Nanobody variants against the YjdM C-terminal domain

The target was a YjdM C-terminal domain-containing protein, modelled with this sequence: MDVKDSNGNLLAEGDSVTLIKDLKVKGSSLTLKRGTVVKNIRLTNSPAEIEGRAGGSTMVLKTEFLKKA

The site combined a loop rich in lysines and aliphatic side chains with neighbouring strands and a glycine-containing turn. All structures and binding outcomes described here came from computation, and none was measured.

The starting binder was a nanobody (VHH): EVQLVESGGGLVQPGRSLTLSCAASGSTIRNGVMGWYRQAPGKQRELVAAILGSRTYDADSVKGRFTISRDNAKNSIYLQMNSLRPEDTALYYCARIRLDSDDPAYWGQGTQVTVSS

Predicted starting complex, target first:
Amino acid sequence: MDVKDSNGNLLAEGDSVTLIKDLKVKGSSLTLKRGTVVKNIRLTNSPAEIEGRAGGSTMVLKTEFLKKA
Amino acid sequence: EVQLVESGGGLVQPGRSLTLSCAASGSTIRNGVMGWYRQAPGKQRELVAAILGSRTYDADSVKGRFTISRDNAKNSIYLQMNSLRPEDTALYYCARIRLDSDDPAYWGQGTQVTVSS
Repeated sequence: MDVKDSNGNLLAEGDSVTLIKDLKVKGSSLTLKRGTVVKNIRLTNSPAEIEGRAGGSTMVLKTEFLKKA
Repeated sequence: EVQLVESGGGLVQPGRSLTLSCAASGSTIRNGVMGWYRQAPGKQRELVAAILGSRTYDADSVKGRFTISRDNAKNSIYLQMNSLRPEDTALYYCARIRLDSDDPAYWGQGTQVTVSS
């Protein structure tokens, strides 16, 4: 199963990615800004999502919002 | 399968406190983006608190009264509810939040909080 960033680049366990746009917790003031580095990604059983660490949090993020660092 | 199980709800008098717990199984919520929502009868579900890393959010309707926290060792989040009011009566849900989406990744079944004399 191939997991690819927003540009079609292959993602692997342990890679770093960056956000290509601001992402927020809807209904709140909490925002993760474009350009934030998400480290030590883990692949899921979905090709459209990864888990990674940013700012001390582990996040589930859609690969369409990510670019391989 | 990921499950979120809320507990700690109940019937309390106005002005009292409760602590809600949300335990996760089947997957870690360690450092995940998490939130507490509530739904009162006849109203839409609303976000009352969220945690992203070390940052927290509490809604204006509960500002200063509710505090979200996380214990990664117990794979759990909590909602400390102080100075409860009858208007806080609702079914409270724990959720794993998807950024930039109206749909959380996972919901709990909810725990009822009733604030009445």

Numbering runs sequentially along each chain rather than by an antibody scheme. In the starting CDR2, L52 lay against target L30 and M59, and R55 hydrogen-bonded to the backbone of target T31. Binder Y57 rested on target S28 and L30 and bonded to the backbone of target G27. In CDR3, I97 met target V25, and L99 covered target L23, K24 and V25. Binder D100 made a salt bridge to target K21, touched target L23 and paired backbones with target K24. Each design was made from the best design so far, and its edits were kept only if it ranked higher.

Design 1. V33T in CDR1 and L52N in CDR2 together ranked lower than the start. Binder V33 had grazed target V25, while L52 had lain against target L30 and M59. The variant could not be placed reliably, so its new contacts were unknown. Both edits put polar groups beside nonpolar target side chains, a plausible mismatch, but their effects could not be separated.

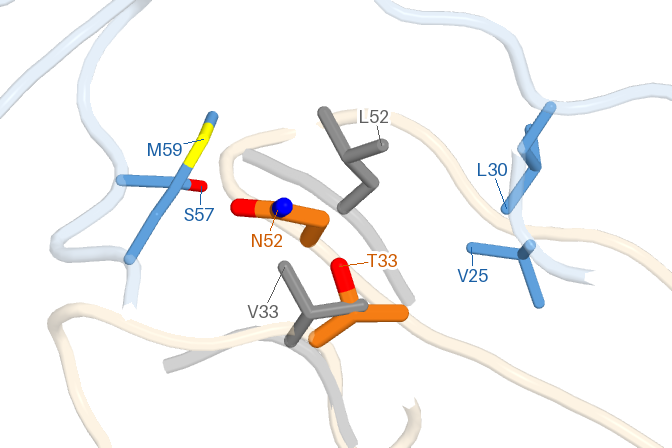
L52N and V33T laid onto the earlier pose, with old side chains gray, new ones orange and target V25, L30, S57 and M59 blue. Throughout, dashed lines are the polar contacts of just the one model drawn; only those that persist from model to model count as bonds in the text.

Design 2. With I51F in CDR2 and L99F in CDR3, predicted affinity fell. Binder I51 had only brushed target L30, whereas L99 had fitted against target L23, K24 and V25. No dependable pose emerged. A rigid phenyl ring may have been too bulky for the leucine's space, although the edit at position 51 could also have contributed.

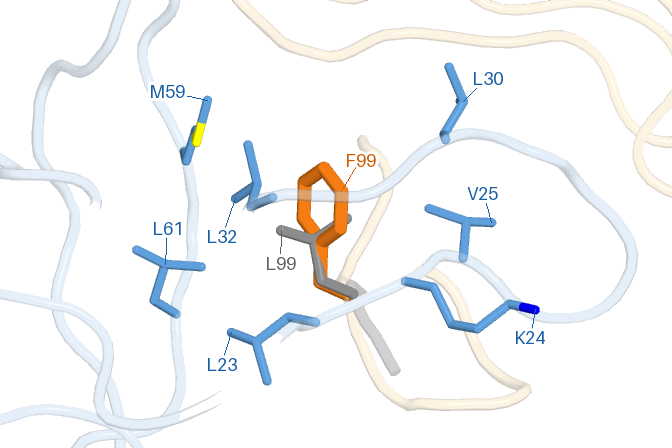
L99F among target L23, K24, V25, L30, L32, M59 and L61.

Design 3. The CDR2 pair A50Y and G53H was predicted to be deleterious. Binder A50 had been in light contact with target V25 and L30, and G53 with target G55 and S57. The new binding geometry was uncertain. Replacing very small residues with rings so near the target probably caused crowding at one or both positions.

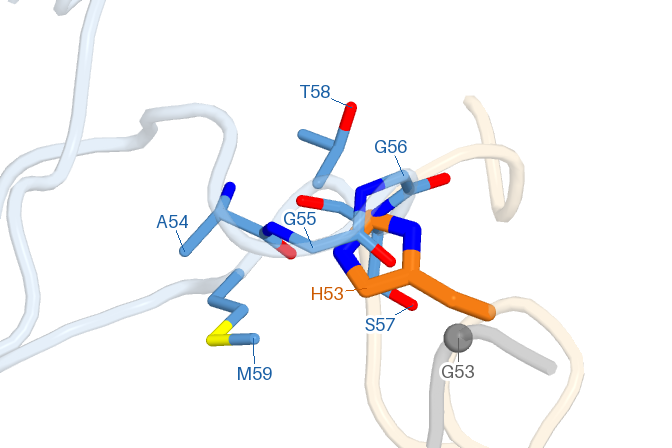
G53H overlaid on the earlier pose, beside the target stretch from A54 to M59.

Design 4. R98I in CDR3 ranked higher than the start. The arginine had held no steady contact, but the isoleucine settled against target K62. Removing a positive charge near that lysine, and offering a nonpolar surface to its hydrocarbon stem, likely helped. Elsewhere, binder V33 and L99 gained contact with target M59 as L52 lost it, and binder R96 formed a hydrogen bond to the backbone of target T58. R98I was carried forward.

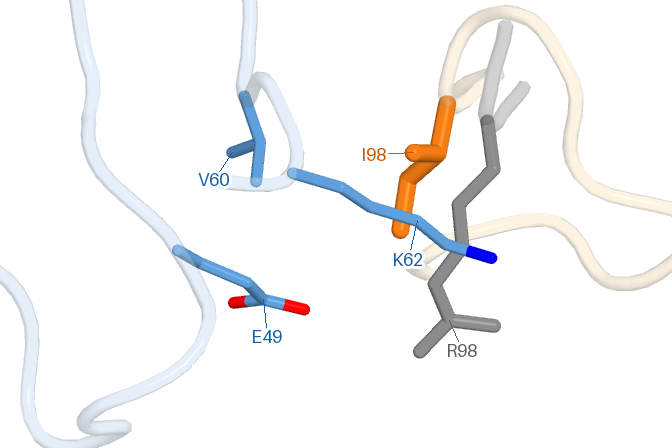
R98I with target E49, V60 and K62.

Design 5. D100N in CDR3 was expected to reduce affinity. The asparagine kept the aspartate's contacts with target L23 and F65 and its hydrogen bonds to the backbone of target K24, but the neutral amide lost the salt bridge to target K21. That may explain the result, though the wider interface also shifted. Binder R96 released target T58 and L99 left target M59, while binder N31 reached target G56 and L52 reached target L32.

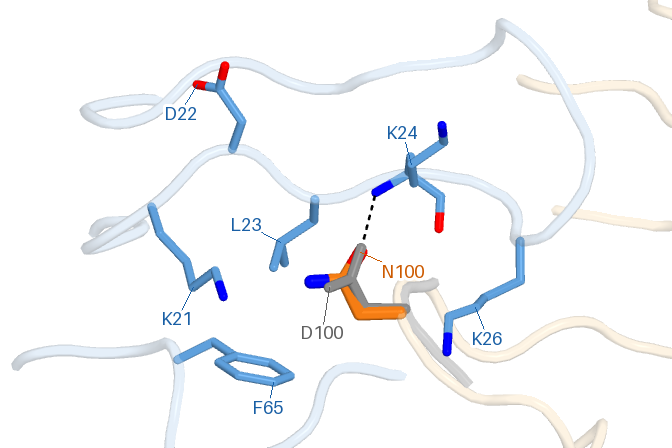
D100N beside target K21, L23, K24 and F65.

Design 6. V33N in CDR1 produced a large predicted loss. In the best design so far, the valine rested on target M59, and with asparagine there was no trustworthy pose. An amide beside methionine would give up water without gaining a good hydrogen-bond partner. This suggested a need for a nonpolar residue, consistent with design 1, which included threonine here.

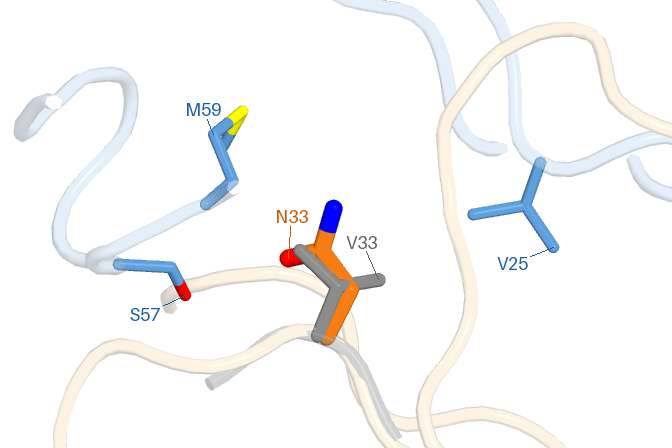
V33N superimposed on the earlier pose, with target V25, S57 and M59.

Design 7. L99I and S101D, both in CDR3, ranked far lower. Binder L99 had nestled among target L23, K24, V25, L32 and M59, while S101 had skimmed target K26 and K62. The variant's placement was unresolved. Isoleucine branches closer to the backbone than leucine and may have fitted this hollow poorly, but an effect of the added aspartate could not be excluded.

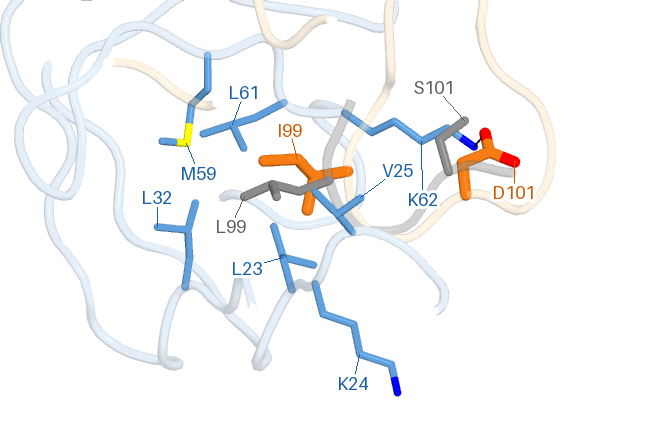
L99I and S101D with target L23, K24, V25, L32, M59, L61 and K62.

Design 8. With R30S in CDR1 and T56W in CDR2, predicted affinity rose. Binder position 30 had no steady target contact before or after, and W56 only brushed target L30, as the threonine had. The local contacts therefore did not explain the result. New hydrogen bonds appeared elsewhere, from binder N31 to target T58 and from the binder's G32 backbone and framework R70 to target S57. The benefit may have been indirect, through how the loops sat, and neither edit could be credited alone. Both were kept.

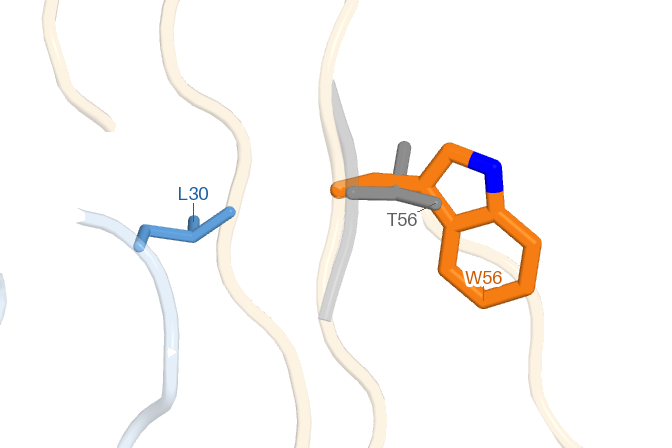
T56W next to target L30.

Design 9. R55S and D58N in CDR2 gave a predicted loss. Binder R55 had hydrogen-bonded to the backbone of target T31, whereas the serine merely grazed target L30. Binder position 58 made no lasting contact in either form, and the backbone of binder N31 lost a hydrogen bond to target S57. Serine was probably too short to stand in for arginine, though this pair did not isolate it.

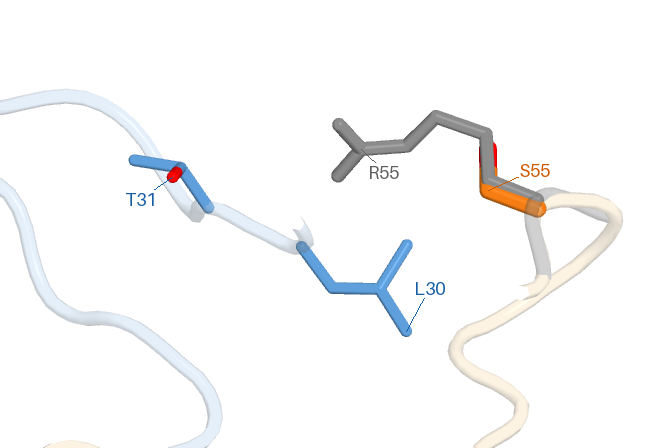
R55S with target L30 and T31.

Design 10. G53A in CDR2 with I97S in CDR3 was predicted to be strongly deleterious. The backbone of binder G53 had bonded to target S57, and I97 had leaned on target V25. No reliable complex was obtained. Even a methyl group might crowd the close approach to the target's turn, while serine would remove most of the nonpolar cover on target V25. Either edit could have been responsible.

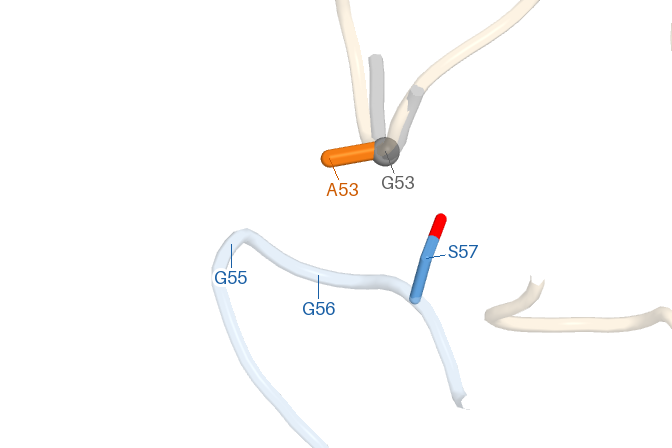
G53A placed on the earlier pose, near target G55, G56 and S57.

Design 11. R55S on its own ranked lower. As in design 9, the hydrogen bond to the backbone of target T31 gave way to a glancing contact with target L30, this time with no changes elsewhere. The edit was thus unfavorable without D58N, supporting the inference that arginine's long reach to that backbone mattered.

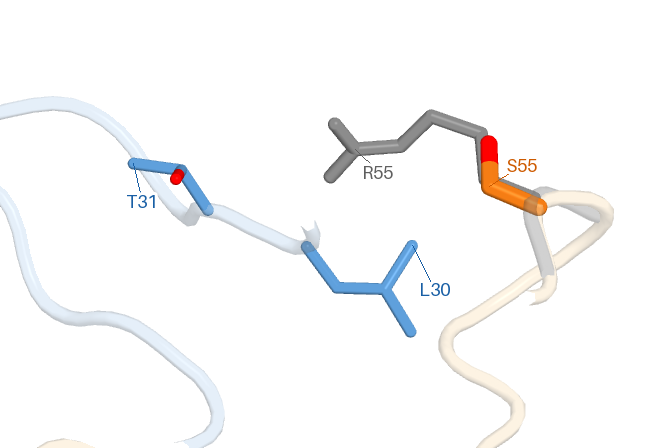
R55S alongside target L30 and T31.

Design 12. After I97N in CDR3, predicted affinity fell sharply. The isoleucine had sat against target V25, which the asparagine hardly reached. The hydrogen bonds from binder N31 to target T58 and from binder G32 to target S57 also disappeared. A modest-looking hydrophobic contact apparently helped to seat the wider interface, a reading that also fitted the serine in design 10.

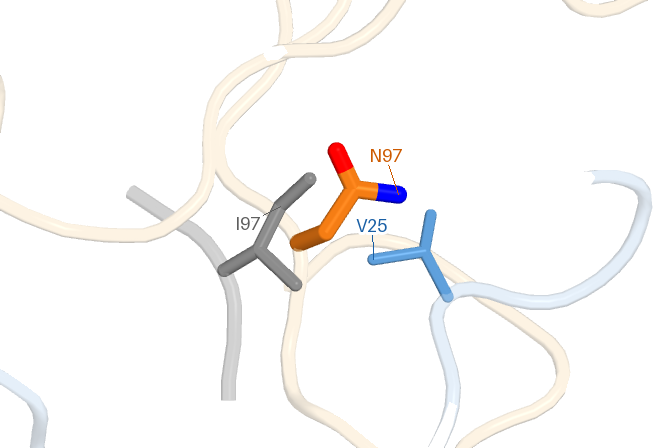
I97N next to target V25.

Design 13. G53L in CDR2 and D102G in CDR3 were expected to reduce affinity greatly. Beforehand, the backbone of binder G53 had bonded to target S57, and D102 had formed a salt bridge with target K26. The variant had no dependable pose. Leucine may have crowded the target's turn, and glycine could not supply the charge for the bridge. The alanine and histidine designs pointed the same way for position 53, but each also carried a second edit.

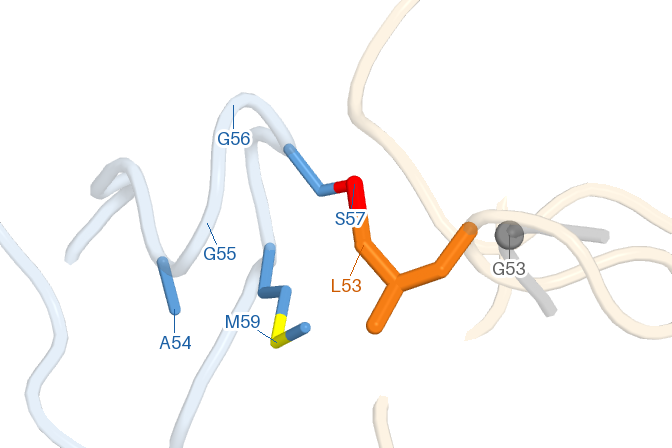
G53L with target A54, G55, G56, S57 and M59.

Design 14. L99Y in CDR3 ranked far lower than the best design so far. The leucine had been surrounded by target L23, K24, V25, L32 and M59, and the tyrosine variant could not be positioned with confidence. Its larger ring and polar hydroxyl probably suited this mostly aliphatic hollow poorly. Taken with the phenylalanine and isoleucine designs, this suggested that leucine's shape mattered as well as its hydrophobicity.

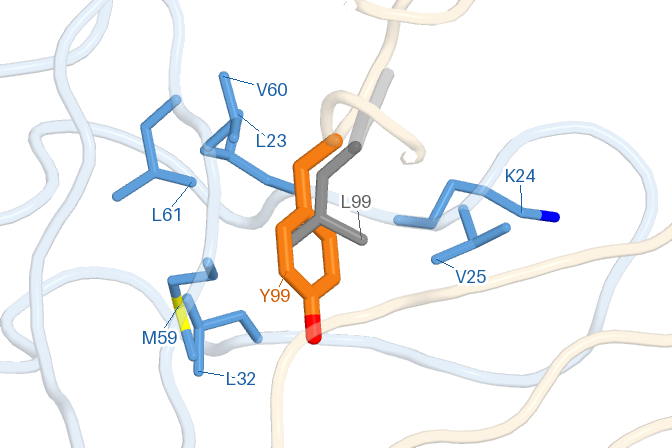
L99Y among target L23, K24, V25, L32, M59, V60 and L61.

Design 15. R96Y and D100N in CDR3 were together predicted to be beneficial. Binder Y96 kept the hydrogen bond to the backbone of target T58 but gave up the arginine's salt bridge to target E51. Binder N100 lost the bridge to target K21 while retaining target L23, F65 and the K24 backbone. Binder D102 gained packing against target K26, and the hydrogen bonds acquired in design 8 vanished. These contacts did not readily explain the gain. Because D100N alone had ranked lower in design 5, the tyrosine or the changed context may have been responsible, but R96Y was not tested alone. Both edits were carried forward.

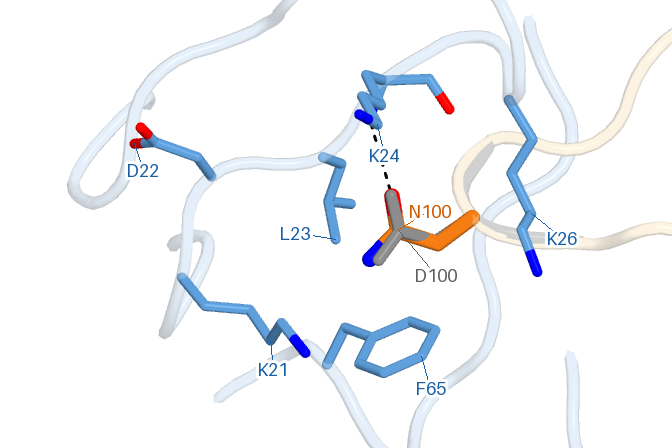
D100N with target K21, L23, K24, K26 and F65.

Design 16. R55S in CDR2 with the reversal N100D in CDR3 brought a large predicted loss. The aspartate regained the salt bridge to target K21 and kept target L23 and K24, but lost target F65. The serine again failed to bond to target T31. Binder L52 also left target L32 and G55, and G53 lost its bond to target S57, although L99 gained target L61. The restored bridge evidently did not offset a loosened CDR2. The drop exceeded that for R55S alone, but the parent designs differed, so the share due to N100D was unclear.

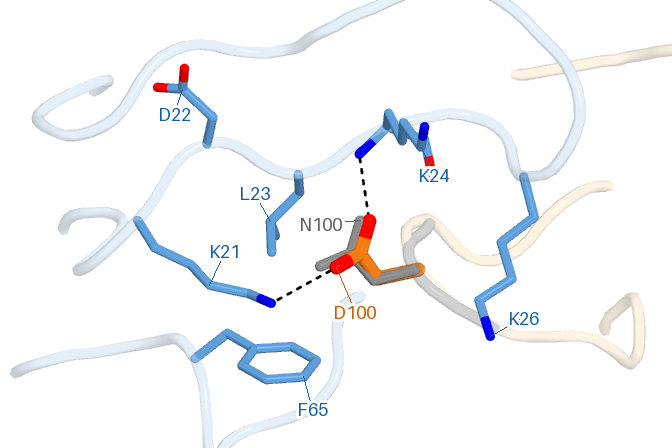
N100D beside target K21, L23, K24, K26 and F65.

Design 15 was the best overall, carrying R30S, T56W, R96Y, R98I and D100N. It ranked far higher than the start, and its interface was predicted with moderate confidence.

Its sequence was: EVQLVESGGGLVQPGRSLTLSCAASGSTISNGVMGWYRQAPGKQRELVAAILGSRWYDADSVKGRFTISRDNAKNSIYLQMNSLRPEDTALYYCAYIILNSDDPAYWGQGTQVTVSS

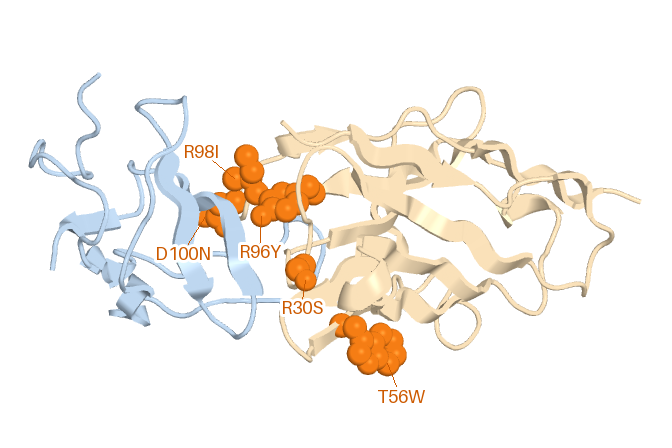
The whole final complex, with the target pale blue, the binder pale orange and side chains that differ from the start as orange spheres.

Against this target, the predictions favored an aliphatic centre in CDR3: I97 on target V25, I98 on target V60 and K62, and L99 among target L23, K24, V25, L32 and M59. Binder V33 extended that nonpolar surface over target M59, as did L52 and Y57 around target L30. Around it, the favored design hydrogen-bonded to the target backbone, with binder R55 reaching T31, Y57 reaching G27, N31 and Y96 reaching T58, and N100 reaching K24. It also kept binder G53 close to target S57 and an acidic D102 beside target K26, although neither was tested alone. Salt bridges were an unreliable guide, since the best design gave up those to target K21 and E51. The predictions argued most clearly against a polar residue at binder position 33 or 97, an aromatic ring at 99, arginine at 98 and shortening R55 to serine, and more tentatively against any side chain at 53.